# Side-chain replacements in a minibinder against a winged helix-turn-helix regulator

The surface this binder covers combines a short stretch of helix, strands and neighboring loops, with charged side chains surrounding a small hydrophobic patch. It belongs to a bacterial winged helix-turn-helix transcriptional regulator.

Target sequence: MNQIEETTLNVTEFQLVEFQKLIARLFQCCQDRMQYQSDRFKLPDAELRCILSFEDERYLTPKNIASRMNVGKSRVTKIISGLEEKKLIQRIKDPEDSRIYLISLTNAGKKKVLKIKQFHDDIHEKILLQVNQEQRKNMLANLDLLKACMEAGKEMMK

Starting minibinder, 71 residues: PPRITTPAARREARRIILEALRAAEEAGTPEAIEAALSRVRELRSRMSADAAEEIVAVPARQLLEMLRALR

Computed backbone of the complex, before any changes:
Amino acid sequence: MNQIEETTLNVTEFQLVEFQKLIARLFQCCQDRMQYQSDRFKLPDAELRCILSFEDERYLTPKNIASRMNVGKSRVTKIISGLEEKKLIQRIKDPEDSRIYLISLTNAGKKKVLKIKQFHDDIHEKILLQVNQEQRKNMLANLDLLKACMEAGKEMMK
Amino acid sequence: PPRITTPAARREARRIILEALRAAEEAGTPEAIEAALSRVRELRSRMSADAAEEIVAVPARQLLEMLRALR
């Protein structure tokens, strides 16, 4: 019975359309960068994400990697095999449990990760240089708020 | 001792292993590291290969490397 009053508090059509358009464009920008970096570093996106997922960990198991990447075990096995063929990772048998292998980055793998991270820093620095210090502060605050809203929305879909 | 099969039991094992690793790192002695390894091995014996791969393998490797560095 209070439907009319609640509609005046609702999201406007302009806000909804503009939000959807902005999200779609940001997603496309991220996808374009992923393709560019995959080509530049000569790694399929999944393999590139895998070596980045180590995040200073010296060792991960295939199960740890699968969890970090939110992918199935068969896909992780394929990713690991591709990286191993390229000598960017190495398998290490657990000396105390023959059922388990550990994965670590090789020296070549660590160097590749550093180059990819520098590439990300360079791109993000260029983006941030488009705006002044006050605008950067506001941008970060608004992005953090957007992240929180999107995480809340994700929980509602469960 | 009971098997570690439920999510709650796995969370508790994970917590115990991380604390053992931290204590061994703080102490920095072969004795502390060996004590941590013994605790980790006991927990590993009570869980499936899948759980051990997720929870135990990396901490156990870290403890072994710490011990080898002191010997």
């Amino acid at each position: 019975m209070n439907q009319i009053e609640e509609t005046t508090l609702n999201v406007t059509e302009f806000q909804l359309v503009e939000f959807q358009k902005l999200i779609a464009r940001l997603f496309q920008c991220c996808q374009d960068r992923m393709q560019y970096q995959s080509d530049r570093f000569k790694l399929p996106d999944a393999e590139l994400r895998c070596i980045l997922s180590f995040e200073d960990e010296r060792y991960l198991t295939p199960k740890n990697i699968a969890s970090r990447m939110n992918v199935g075990k068969s896909r992780v096995t394929k990713i690991i095999s591709g990286l191993e063929e390229k000598k960017l990772i190495q398998r290490i048998k657990d000396p105390e449990d023959s059922r388990i292998y550990l994965i670590s980055l090789t020296n070549a793998g660590k160097k590749k990760v550093l180059k990819i991270k520098q590439f990300h820093d360079d791109i993000h620095e260029k983006i941030l240089l488009q705006v002044n210090q006050e605008q950067r502060k506001n941008m970060l605050a608004n992005l953090d708020l957007l992240k929180a809203c999107m995480e809340a929305g994700k929980e509602m879909m469960k | 001792p009971p098997r570690i099969t439920t999510p709650a039991a796995r969370r508790e094992a994970r917590r115990i292993i991380l604390e053992a690793l931290r204590a061994a790192e703080e102490a920095g002695t072969p004795e502390a590291i060996e004590a941590a390894l013994s605790r980790v091995r006991e927990l590993r014996s009570r869980m499936s290969a899948d759980a051990a791969e997720e929870i135990v393998a990396v901490p156990a490797r870290q403890l072994l490397e710490m011990l080898r560095a002191l010997r």

All structures and binding outcomes here are computed predictions, not measurements.

The binder's third helix makes most of the contacts, while Arg41 and Arg44 on its second helix form salt bridges with target Glu96 and Asp94, respectively. Each mutant is built on and compared with the working design, the best so far. Replacements are always in the binder.

## Arg61 to Leu and Glu65 to Lys

The binder bearing Arg61 to Leu and Glu65 to Lys is predicted to fall far short of the starting design. Binder Arg61 originally rests against target Tyr59 and Leu102, while Glu65 pairs with target Arg58 and hydrogen-bonds to Tyr59. The mutant cannot be placed reliably. Lysine may repel Arg58, but the two replacements' effects cannot be separated.

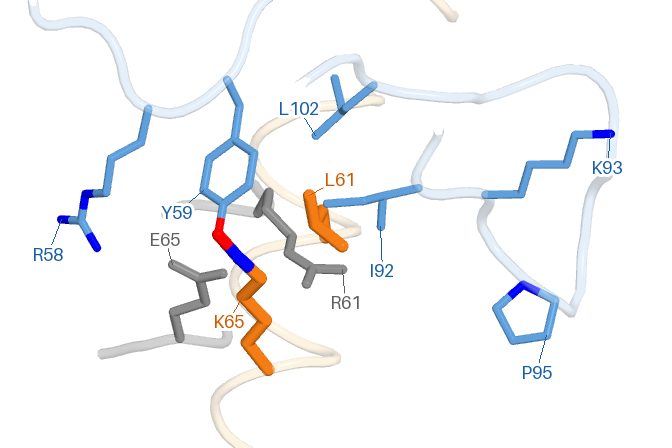
Arg61 to Leu and Glu65 to Lys near target Arg58, Tyr59 and Leu102, with old side chains gray, new ones orange and target residues blue. Throughout, dashed lines are the polar contacts of just the one model drawn; a bond that most other predictions lack is treated as absent in the text.

## Ala49 to Arg

Ala49 to Arg versus the working design: stronger predicted binding. Alanine, early in the third helix, only grazes target Arg99, whereas arginine lies against both Arg99 and Ile100. The added packing apparently outweighs the nearby like charge and the loss of binder Arg44's packing against target Glu96. This mutant becomes the working design.

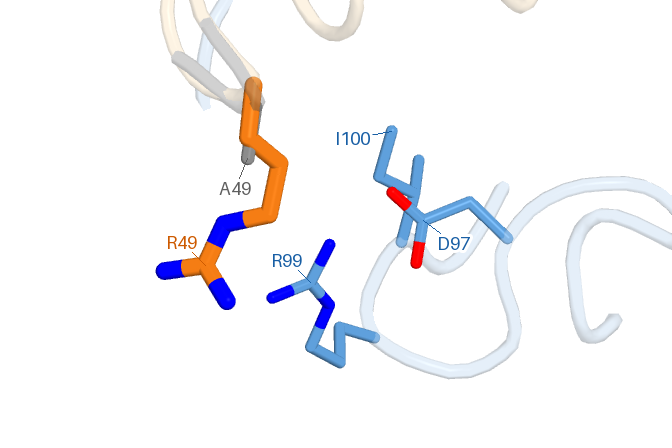
Ala49 to Arg beside target Asp97, Arg99 and Ile100.

## Arg41 to Lys and Glu65 to Asp

Assessed with Arg41 to Lys and Glu65 to Asp, the binder is predicted to perform much like the working design. Aspartate preserves the contacts with target Arg58 and Tyr59, suggesting that a shorter acid suffices. Lysine loses the salt bridge to target Glu96, and binder Arg44 trades its own bridge to that residue for packing. Neither replacement is kept.

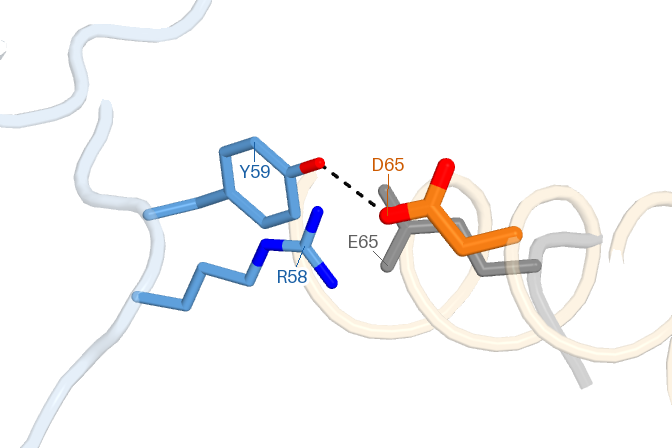
Glu65 to Asp beside target Arg58 and Tyr59.

## Glu53 to Ile

The binder with Glu53 to Ile is expected to bind far less avidly than the working design. Glutamate nestles among target Thr61, Lys63 and Ile100, hydrogen-bonding through its backbone to Thr61 and through its side chain to the Lys63 backbone. Isoleucine cannot make the latter bond, which may explain why no dependable complex emerges.

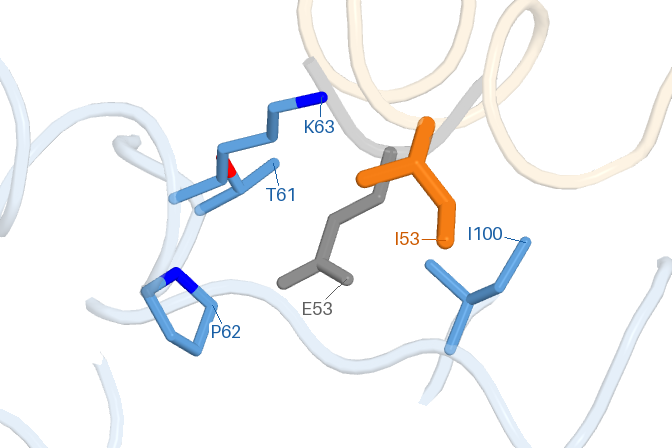
Glu53 to Ile among target Thr61, Pro62, Lys63 and Ile100.

## Glu65 to Phe

The Glu65 to Phe mutant is classed as sharply reducing predicted affinity, and its placement is uncertain. A phenyl ring can supply neither the salt bridge to target Arg58 nor the hydrogen bond to Tyr59, so these polar contacts appear important.

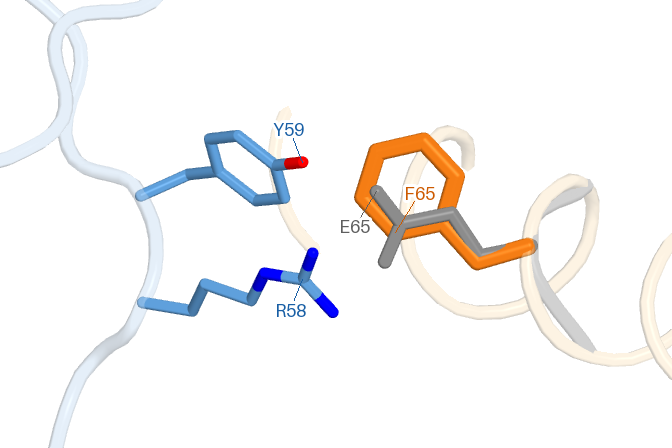
Glu65 to Phe, laid onto the earlier design's pose, near target Arg58 and Tyr59.

## Gln62 to Arg

The binder bearing Gln62 to Arg roughly matches the working design in the prediction. Glutamine only brushes target Glu57, and arginine finds no lasting partner, so little seems to be at stake. Glutamine stays.

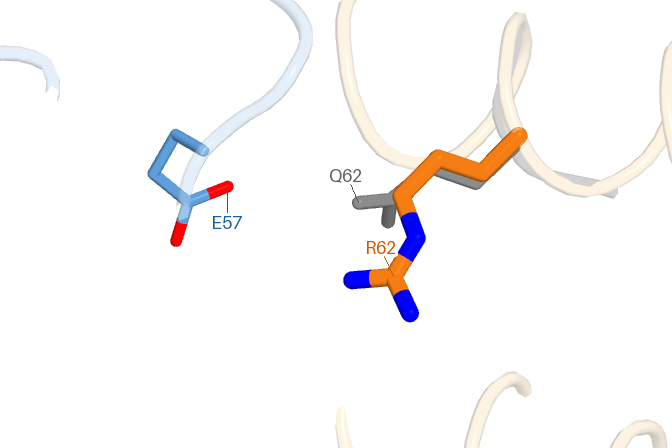
Gln62 to Arg near target Glu57.

## Glu53 to Gly

Glu53 to Gly versus the working design: far weaker predicted binding, with no trustworthy docking. Glycine removes the side chain that fits among target Thr61, Lys63 and Ile100 and bonds to the Lys63 backbone. Its flexibility may also loosen the helix.

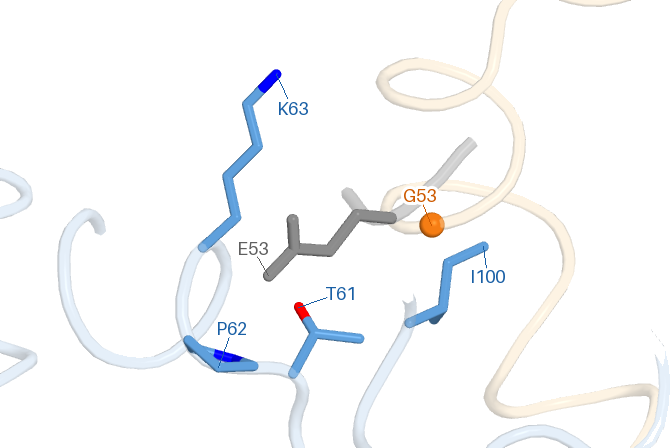
Glu53 to Gly among target Thr61, Pro62, Lys63 and Ile100.

## Asp50 to Ala and Glu65 to Val

Assessed with Asp50 to Ala and Glu65 to Val, the binder is predicted to trail the working design badly. The original acids form salt bridges with target Lys63 and Arg58, respectively, and the mutant has no convincing bound arrangement. Losing both bridges is a plausible cause, though each one's share is unknown.

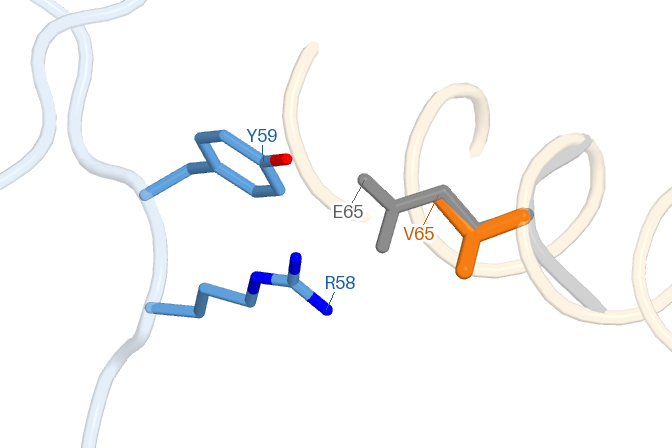
Glu65 to Val, laid onto the earlier design's pose, near target Arg58 and Tyr59.

## Arg61 to Phe

The binder with Arg61 to Phe is expected to bind more avidly than the working design. Arginine touches target Tyr59 and Leu102 and, in this design, hydrogen-bonds to Tyr59. Phenylalanine gives up that bond but extends the packing to target Ile92 and Pro95. An aromatic ring probably suits this hydrophobic patch better than a charged group. The replacement is carried forward.

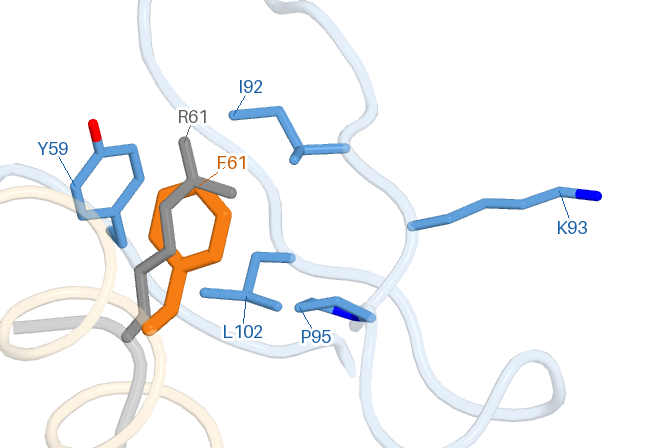
Arg61 to Phe against target Tyr59, Ile92, Pro95 and Leu102.

## Arg49 to Glu

The Arg49 to Glu mutant is classed as greatly lowering predicted affinity. In the working design, binder Arg49 now forms a salt bridge with target Asp97 while lying against Arg99 and Ile100. Glutamate pairs with Arg99 instead, but loses the packing and approaches the negative Asp97. The new bridge apparently cannot repay those costs.

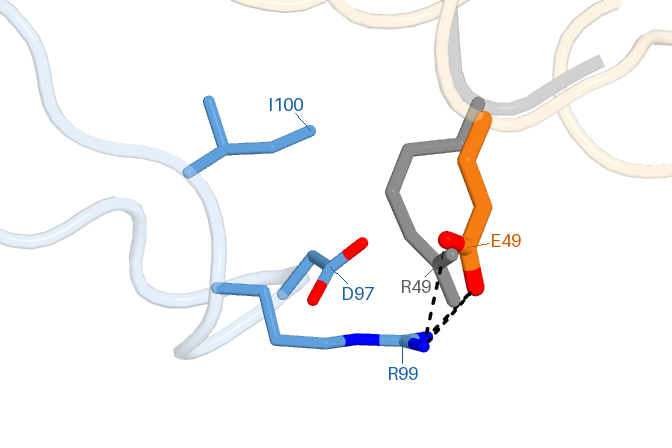
Arg49 to Glu beside target Asp97, Arg99 and Ile100.

## Ala57 to Arg and Ala69 to Glu

The binder bearing Ala57 to Arg and Ala69 to Glu is predicted to underperform the working design by a wide margin. Ala57 lightly touches target Thr61, Asp94, Ile100 and Leu102, while binder Ala69 has no stable contact. The mutant cannot be positioned with confidence. Crowding at position 57 is plausible, but no mutant isolates it.

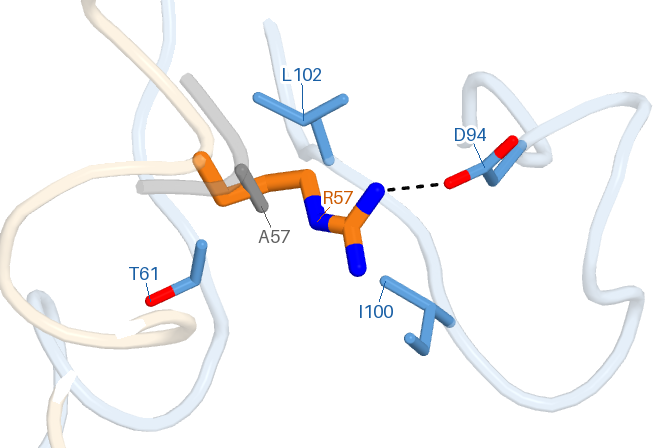
Ala57 to Arg among target Thr61, Asp94, Ile100 and Leu102.

## Ala60 to Gln and Phe61 to Trp

Ala60 to Gln with Phe61 to Trp versus the working design: stronger predicted binding. Where alanine has no steady partner, glutamine touches and hydrogen-bonds to target Glu96, against which binder Arg44 also packs again. Tryptophan keeps phenylalanine's hydrophobic contacts and adds a hydrogen bond to target Tyr59. Either replacement or both may account for the gain, and both enter the working design.

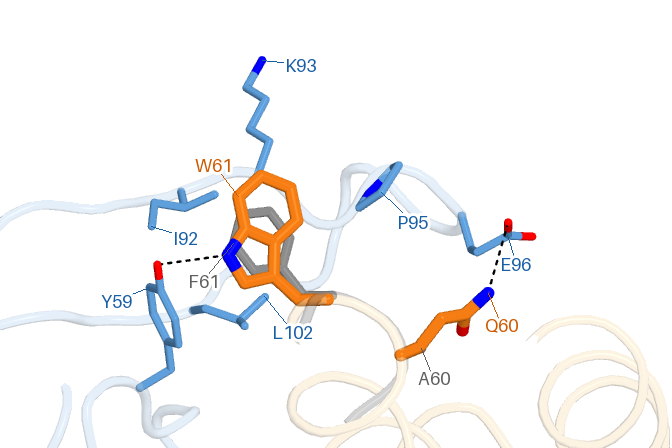
Ala60 to Gln and Phe61 to Trp near target Tyr59, Ile92, Pro95, Glu96 and Leu102.

## Asp50 to Gln and Glu53 to Trp

Assessed with Asp50 to Gln and Glu53 to Trp, the binder is predicted to fare far worse than the working design. Glutamine retains little of aspartate's contact with target Lys63. Tryptophan loses the hydrogen bonds to target Thr61 and Lys63, reaching Pro62 and bonding to the Tyr101 backbone instead.

Elsewhere, binder Glu54 loses its backbone bond to target Asn64, and binder Val58 leaves target Leu60. The bulky ring may be shifting the helix, at a cost that new salt bridges from binder Arg44 and Glu54 do not offset.

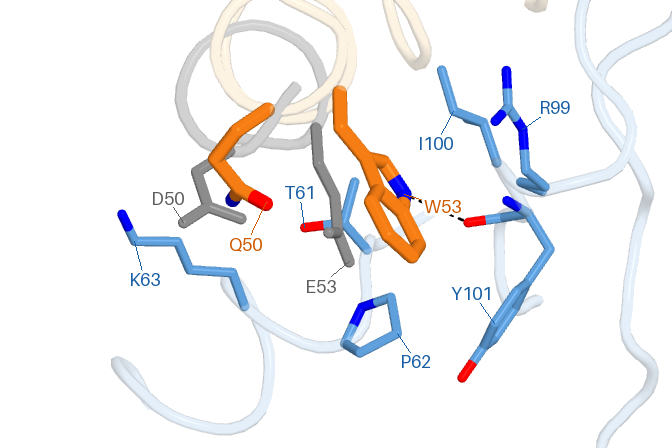
Asp50 to Gln and Glu53 to Trp near target Thr61, Pro62, Lys63, Ile100 and Tyr101.

## Asp50 to Pro and Glu53 to Met

The binder with Asp50 to Pro and Glu53 to Met is expected to bind far less avidly than the working design. Methionine preserves glutamate's packing and the backbone bond to target Thr61, but not the bond to the Lys63 backbone. This hints that packing alone is insufficient, although proline also loses most contact with Lys63 and could distort the helix.

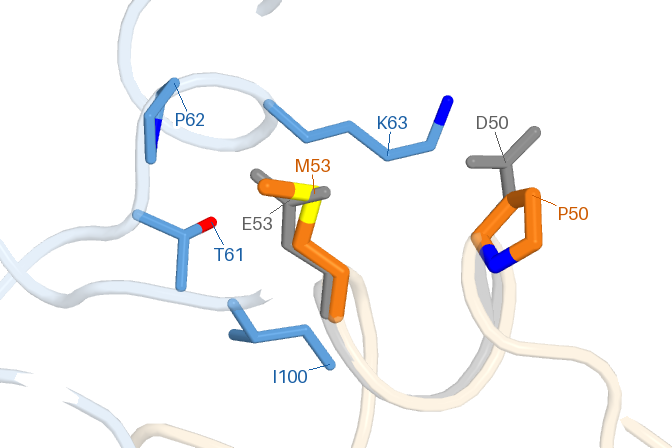
Asp50 to Pro and Glu53 to Met near target Thr61, Pro62, Lys63 and Ile100.

## Thr6 to Ser

The Thr6 to Ser mutant is classed as about neutral for predicted affinity. Neither side chain engages the target steadily from this loop position, and threonine stays.

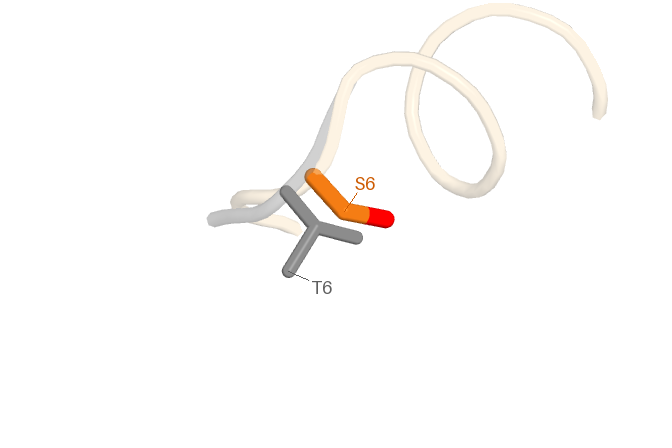
Thr6 to Ser, with no target residue close enough to draw.

## Trp61 to Val

The binder bearing Trp61 to Val is predicted to underperform the working design. Valine still meets target Tyr59, Pro95 and Leu102, but loses Ile92 and the hydrogen bond to Tyr59. Both aromatic residues touch Ile92, suggesting that reach matters as well as hydrophobicity.

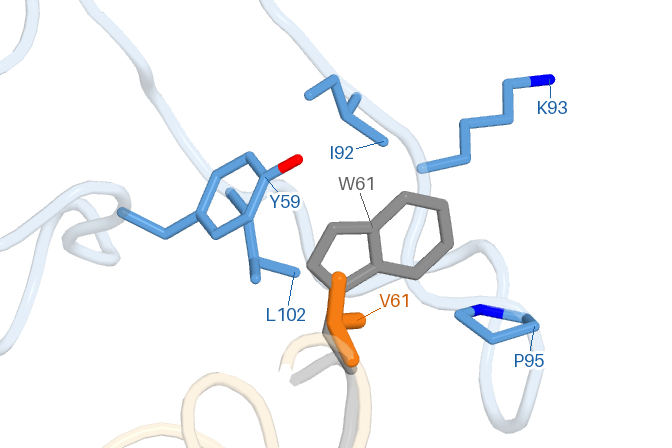
Trp61 to Val near target Tyr59, Ile92, Pro95 and Leu102.

## Glu53 to Leu

Glu53 to Leu versus the working design: far weaker predicted binding, with no reliable placement. Like isoleucine, leucine offers bulk but no counterpart to glutamate's bond with the target Lys63 backbone, which again seems the likely deficit.

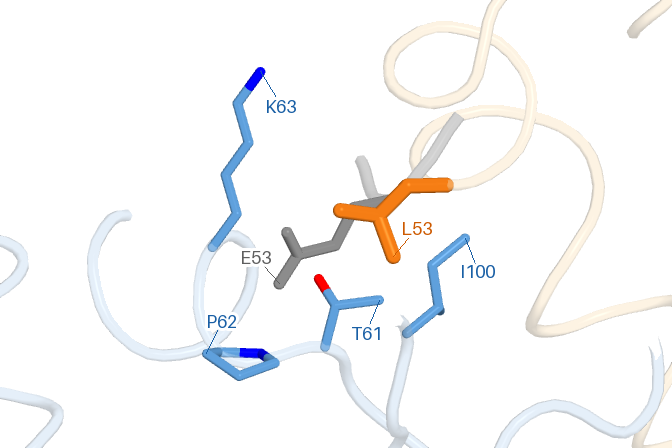
Glu53 to Leu among target Thr61, Pro62, Lys63 and Ile100.

## What this target wants from a binder

The best design carries Ala49 to Arg, Ala60 to Gln and Arg61 to Trp, and is predicted to bind far better than the start.

Final sequence: PPRITTPAARREARRIILEALRAAEEAGTPEAIEAALSRVRELRSRMSRDAAEEIVAVPQWQLLEMLRALR

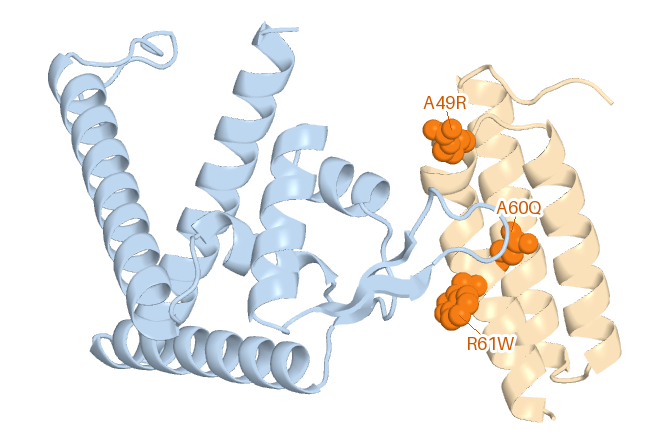
The final complex, with the target pale blue, the binder pale orange and side chains that differ from the start as orange spheres.

The predictions favor an interface carried by binder positions 49, 53, 61 and 65. Position 53 needs glutamate, probably for its bond to the target Lys63 backbone. Position 65 prefers an acid facing target Arg58 and Tyr59. A large aromatic at 61 spans target Tyr59, Ile92, Pro95 and Leu102, while arginine at 49 combines packing with a bridge to target Asp97. Glutamine at 60 may add support through target Glu96.

The predictions disfavor replacing binder Glu53, removing the acid at 65, placing an acid at 49 or shrinking position 61 to valine. Keeping Asp50 and a small residue at 57 is prudent, though that evidence comes only from paired replacements.